The site on this archaeal DUF86 domain-containing protein poses a mixed chemical problem: a binder must cover a long stretch of hydrophobic helical surface while accommodating charged side chains and the polar backbone of a loop.

Target sequence: MNDEIASKLEHLREYVTILKGYQHHQIEELQTDHTLKGAIERYLEVALECTIDIGEMIISREKLKRPESYQEVFLILGEQGILPKNFAILNSRL

Starting minibinder, 65 residues: QNIFDFLFSDDDDDEDVKEAKEIAKEAIKVAKKAEKEDDPDIAGLKQALAEILKMALAVFLVKKL

The two are predicted to dock like this:
Amino acid sequence: MNDEIASKLEHLREYVTILKGYQHHQIEELQTDHTLKGAIERYLEVALECTIDIGEMIISREKLKRPESYQEVFLILGEQGILPKNFAILNSRL
Amino acid sequence: QNIFDFLFSDDDDDEDVKEAKEIAKEAIKVAKKAEKEDDPDIAGLKQALAEILKMALAVFLVKKL
């Protein structure tokens, strides 16, 4: 168990908890409440960066090839069966 | 109707909406695989990523509307 990964996971879980608090809102609220949408987008950005950091740490621990981009982090993890392979597509759209 | 009910509905008119709903279904599979994961770091990452993916797709769909 890597203490750096565990520490990052704790922060990631905090961001996820915040995001889960937004799940009860109606779709229409996201279309009209720009402050709400902006808050969700900000937490998504920091949470995604945290997942990329953890992904890089796992890749290094498993002695896999070093990624050259954030998209490649998801590709390498997808090839190992750790994450779904279509995750790189999501990153390109965000 | 809330964000999660919309993501799992069958009303798929747009190619982008259809793709987003498929990715949301993949997020559910990732969360289920996390329950079987022996490595707690990977299990934690899978669980968090499933939740991030759901919210990211909801924001993406709002942009399409």
């Amino acid at each position: 168990m890597n203490d750096e990964i565990a520490s990052k996971l704790e922060h990631l879980r905090e961001y996820v908890t915040i995001l889960k608090g937004y799940q009860h809102h109606q779709i229409e609220e996201l279309q009209t409440d720009h402050t709400l949408k902006g808050a969700i987008e900000r937490y998504l950005e920091v949470a995604l960066e945290c997942t990329i950091d953890i992904g890089e740490m796992i890749i290094s621990r498993e002695k896999l090839k070093r990624p050259e981009s954030y998209q490649e982090v998801f590709l390498i993890l997808g090839e190992q069966g750790i994450l779904p392979k279509n995750f790189a597509i999501l990153n390109s759209r965000l | 109707q809330n964000i999660f009910d919309f993501l799992f509905s069958d009303d798929d008119d747009d190619e982008d909406v259809k793709e987003a709903k498929e990715i949301a279904k993949e997020a559910i599979k990732v969360a289920k695989k996390a329950e079987k994961e022996d490595d707690p770091d990977i299990a934690g990452l899978k669980q968090a990523l499933a939740e991030i993916l759901k919210m990211a797709l909801a924001v993406f769909l709002v942009k399409k509307l």

All structures and binding effects here are computed, and only experiments could confirm them. Each variant is made from the template, the best design so far. Residues belong to the binder unless marked as the target's.

## Variant 1: E19H

E19, in helix 2, forms a salt bridge with target R93. The model output for E19H is essentially unaltered binding, so the template stays. Histidine hydrogen-bonds to the same arginine, suggesting that a negative charge is dispensable here.

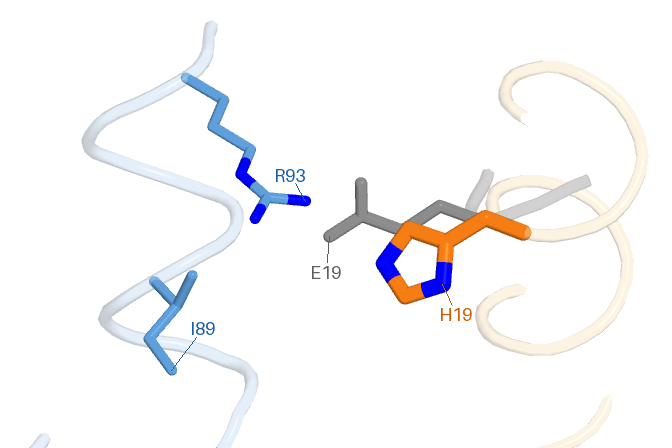
E19H beside target I89 and R93, with the old side chain gray, the new one orange and target residues blue. Throughout, dashed lines are the polar contacts of just the one model drawn; the description keeps to bonds found in a majority of the models.

## Variant 2: I3L

I3, in helix 1, rests against target I27 and L30 and shares a backbone hydrogen bond with target H25. I3L is likely a wash and is not kept. Leucine loses that bond but retains both packing partners, as befits a similarly sized aliphatic residue.

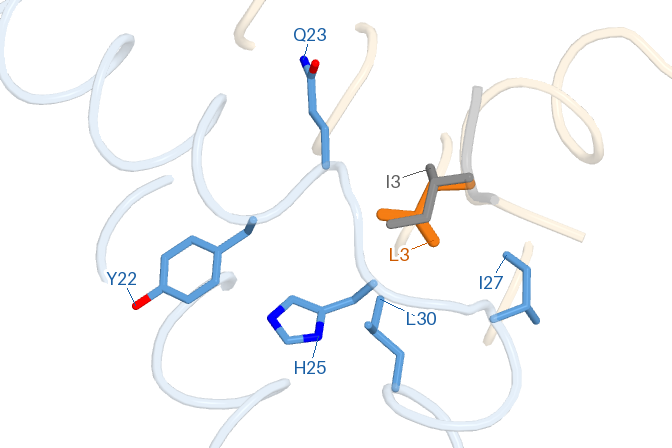
I3L with target H25, I27 and L30.

## Variant 3: D39N, L45M, A48L, L49I

Loop residue D39 pairs with target R61. In helix 3, L45 meets target T51 and I54, A48 meets target L12, and L49 meets target T51, L83 and F87. If tested, this combination should come out behind the template, and it is dropped.

N39 loses the salt bridge and I49 retains only target L83, while M45 and L48 gain neighbors. The extra packing apparently fails to compensate, though no single replacement can be blamed.

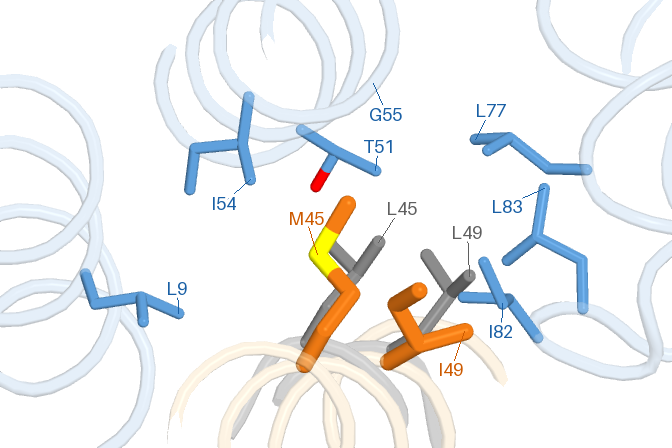
L45M and L49I among target T51, I54, I82 and L83.

## Variant 4: A56K

A56, in helix 3, touches target L44 and L94. As a variant of the template, A56K is a stronger predicted binder and is carried forward. Lysine keeps both partners, and its long hydrocarbon stem may cover them better than a methyl group does. Elsewhere, I23, V30 and L49 gain hydrophobic contacts, while D16 loses its salt bridge to target R93.

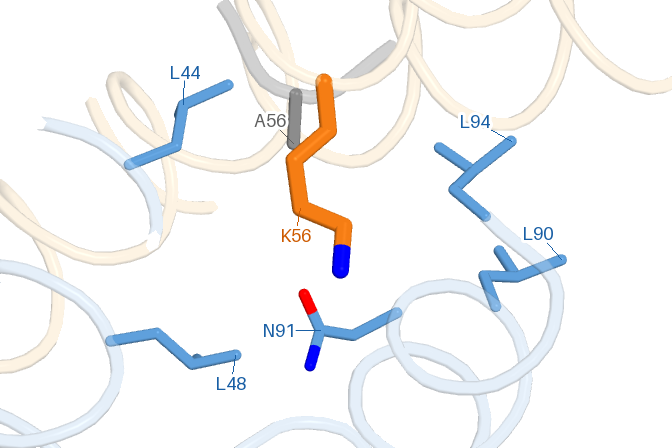
A56K with target L44, L90 and L94.

## Variant 5: L49G

L49 now lies against target T51, F74, L83 and F87. The computed binding call for L49G is no change, so leucine stays. Glycine only grazes target L83 and F87, but L45 and K46 pick up target I82, which may offset the loss.

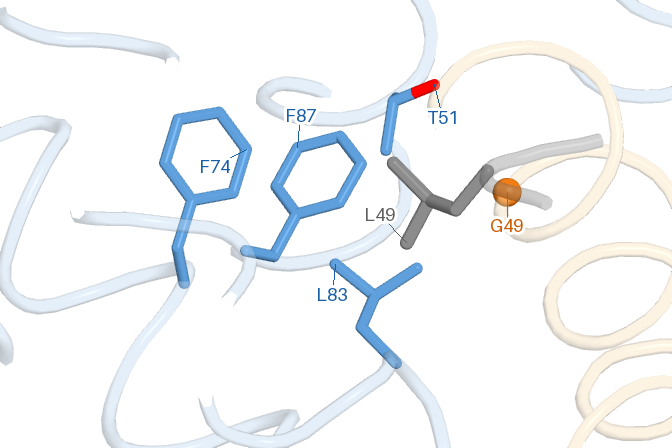
L49G facing target T51, F74, L83 and F87.

## Variant 6: D41I

D41, early in helix 3, contacts target I5 and L9 and forms a salt bridge with target R61. With D41I, the binder is expected to bind more strongly, and this becomes the template. Isoleucine gives up the bridge and leans on target I5. A nonpolar residue plausibly suits these surroundings better than a carboxylate, which is costly to strip of water. A close approach between the like charges of D39 and target E62 also disappears.

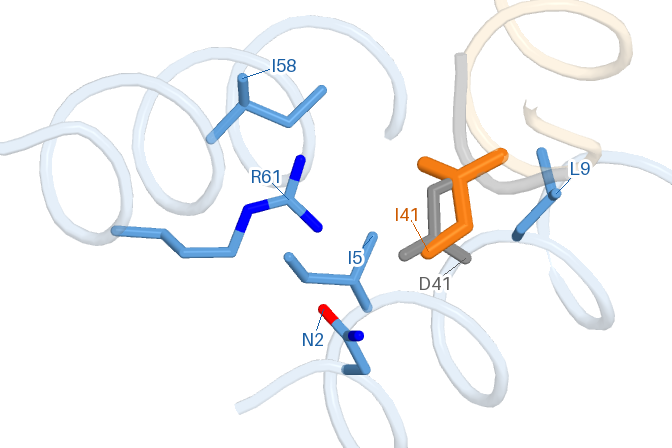
D41I near target I5, L9, I58 and R61.

## Variant 7: I3H, V30Y, K46Y, A48N

I3 bonds to the backbone of target Q23 and H25, and V30, in helix 2, covers target P84 and F87. In helix 3, K46 touches target L83 and A48 touches target L12. If tested, this set should fall far behind the template, so it is discarded. No reliable bound arrangement emerges. Added bulk or polarity at hydrophobic contacts could be responsible, but the effects cannot be separated.

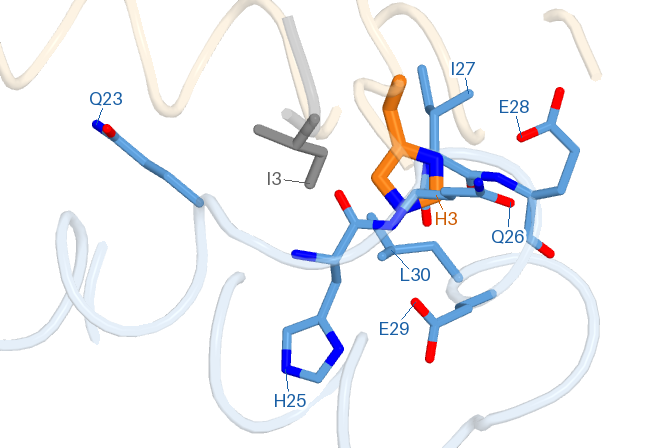
I3H, overlaid on the earlier design's pose, with target Q23, H25, I27 and L30.

## Variant 8: L45R

L45 sits against target T51 and I54. The model output for L45R is severely impaired binding, and leucine is retained. The binder cannot be placed with confidence, so its new contacts are unknown. Burying a long, charged side chain in this largely nonpolar patch is the probable difficulty.

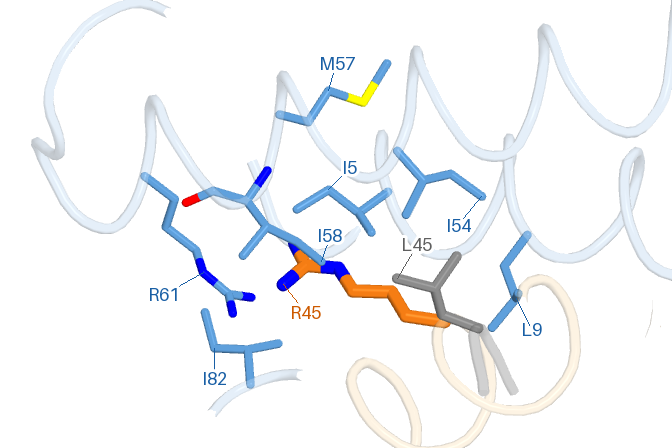
L45R, overlaid on the earlier design's pose, near target I54, I58 and R61.

## Variant 9: Q1M, F4Q, D5E, F6V

Terminal Q1 brushes target H24 and Q26. In helix 1, F4 contacts target Q23, D5 has no lasting partner, and F6 contacts target I27. This set is likely an improvement and becomes the template.

M1 makes backbone hydrogen bonds with target Q26 and I27, and Q4 makes one with target Q23. E5 remains unengaged and V6 scarcely reaches target I27. Better backbone pairing along the target loop may explain the gain, which belongs to the group as a whole.

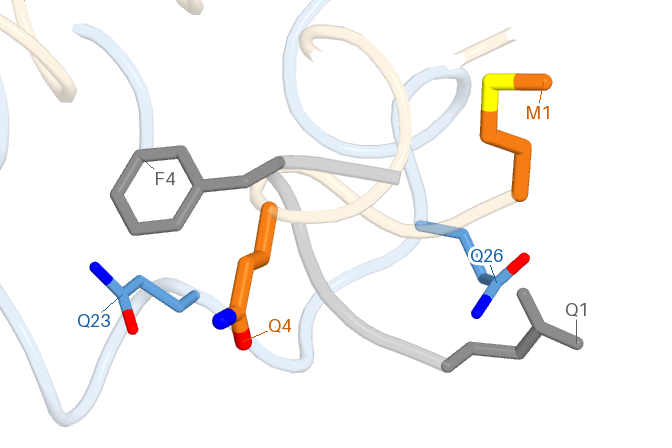
Q1M and F4Q beside target Q23 and Q26, with the old binder overlaid on the new pose.

## Variant 10: A27G

A27, in helix 2, only skims target F87. As a variant of the template, A27G is a much weaker predicted binder and is rejected. Glycine skims the same residue, so the local contacts offer no explanation. Its flexibility may loosen the helix, and both I23 and K56 lose interactions with target L94.

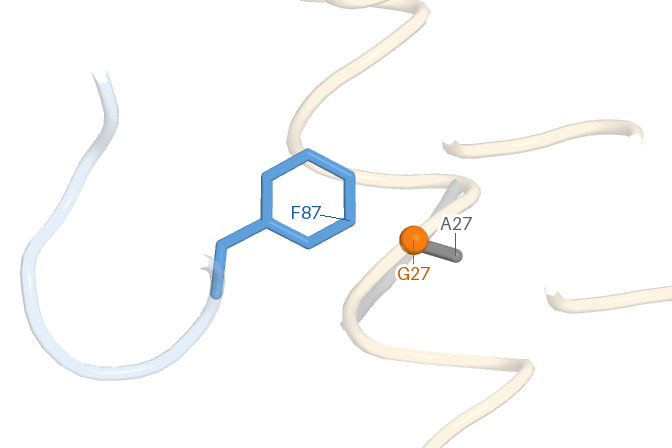
A27G next to target F87.

## Variant 11: I3F

I3 nestles against target Q23, H25 and L30, pairing with the backbone of the first two. The computed binding call for I3F is a loss, so isoleucine stays. Phenylalanine touches target Q23, I27 and L30, but the backbone bonds from positions 3 and 4 vanish. Since leucine is tolerated, the ring's bulk may be what disturbs the pairing.

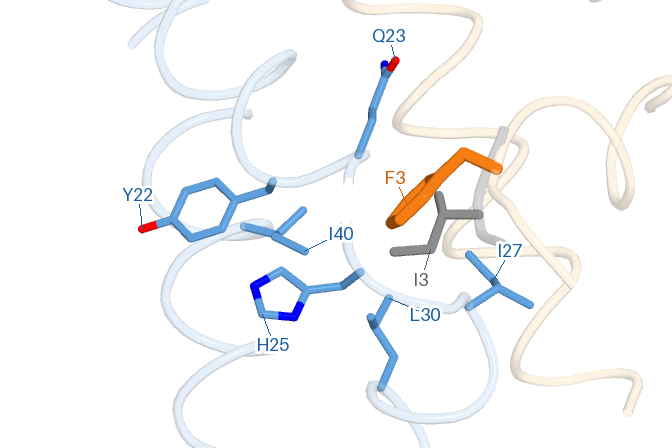
I3F among target Q23, H25, I27 and L30.

## Variant 12: I3L, V30K, L49I, A58I

I3 holds the target loop, V30 covers target P84 and F87, and L49 reaches target T51, F74, L83 and F87. A58, in helix 3, has no steady partner. With these replacements, the binder is expected to bind far less strongly, and none is kept.

L3 preserves the backbone bonds, K30 shifts to target L83, I49 loses target F74, and I58 reaches target Q23. Placing lysine's charge on a hydrophobic patch is one possible cause, though it is never tried alone.

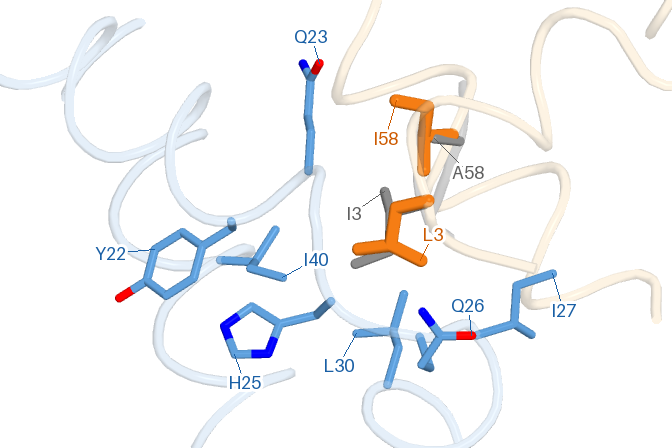
I3L and A58I with target Q23, H25, I27 and L30.

## Variant 13: K56I

In the current template, K56 lies along target L44 and hydrogen-bonds to the backbone of target L94. The model output for K56I is greatly impaired binding, so lysine remains. Isoleucine contacts target L44, F87 and L94, but its side chain cannot donate that bond. Lysine's advantage over both alanine and isoleucine suggests that reach and a polar tip matter here.

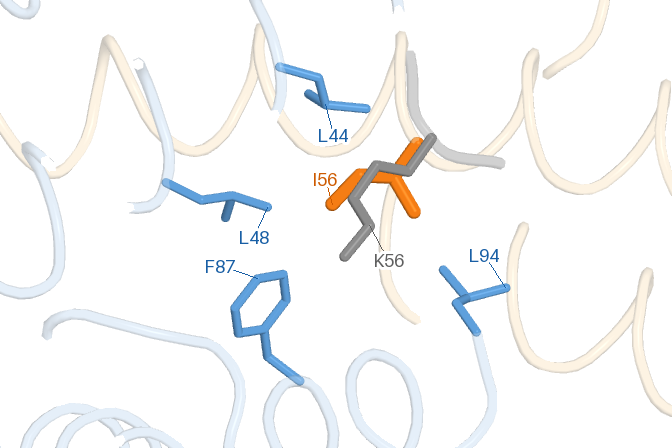
K56I with target L44, F87 and L94.

## Variant 14: L49M

L49 still meets target T51, F74, L83 and F87. L49M is likely a wash, leaving the template unchanged. Methionine keeps these partners and adds target N91. Together with the glycine result, this suggests that a well-surrounded position can be quite forgiving.

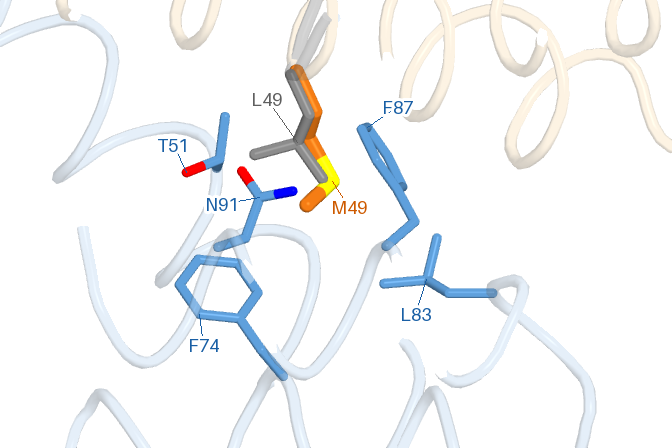
L49M among target T51, F74, L83, F87 and N91.

## Variant 15: K46H

K46 leans on target L83. If tested, K46H should come out far behind the template, and it is set aside. Histidine keeps that contact and adds target P84, but V30 loses target F87, I41 loses target I58, and D39 loses its salt bridge. The rigid ring may shift the binder where flexible lysine can adapt.

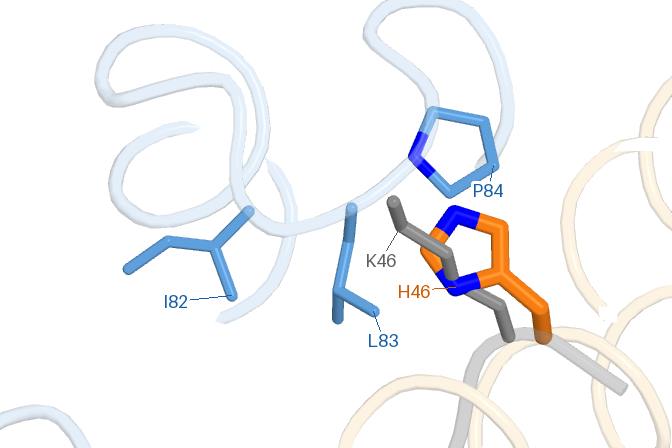
K46H beside target I82, L83 and P84.

## Variant 16: L57F

L57, in helix 3, makes only glancing contact with target L94. As a variant of the template, L57F is a far weaker predicted binder and is not adopted. The ring settles on target L94, while I23 loses its packing there and K56 its hydrogen bond. The larger residue probably displaces more useful interactions.

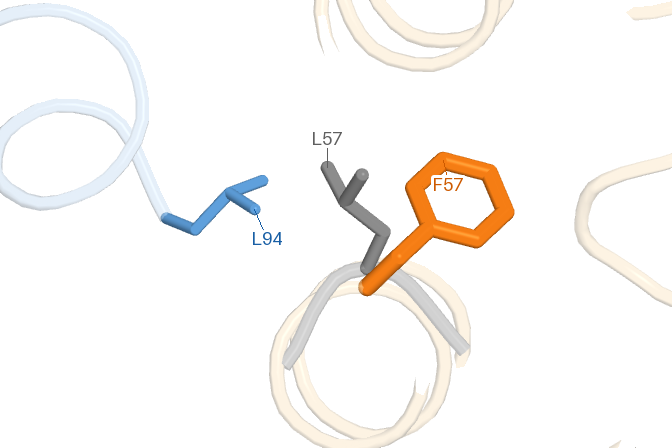
L57F next to target L94.

## What the target wants

The best design is variant 9, which carries Q1M, F4Q, D5E, F6V, D41I and A56K. It is predicted to bind far better than the start, with a confidently modelled interface.

Final sequence: MNIQEVLFSDDDDDEDVKEAKEIAKEAIKVAKKAEKEDDPIIAGLKQALAEILKMKLAVFLVKKL

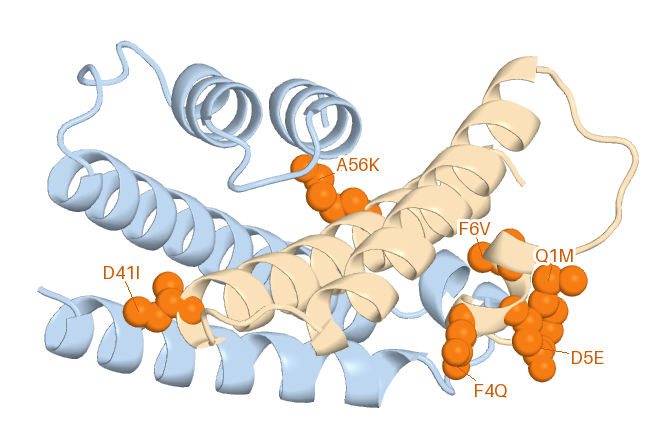
The final complex, with the target pale blue, the binder pale orange and side chains that differ from the start as orange spheres.

The predictions favor a largely hydrophobic helix 3 as the core of the interface, with isoleucine at 41 and leucine at 45. I52, L53 and M55 extend this face, although their alternatives are untested. Lysine is preferred at 46 and at 56, where it combines packing with a bond to the backbone of target L94. Support comes from V30 on target P84 and F87, and from an N-terminus that pairs with the target backbone around Q23 to I27, with an aliphatic residue at 3. Positions 19 and 49 appear tolerant.

The predictions argue against arginine at 45, glycine at 27, isoleucine at 56, and the aromatic rings tried at 3, 46 and 57. They favor preserving the hydrogen bonds at the target's loop and C-terminus over adding bulk for the sake of further contact.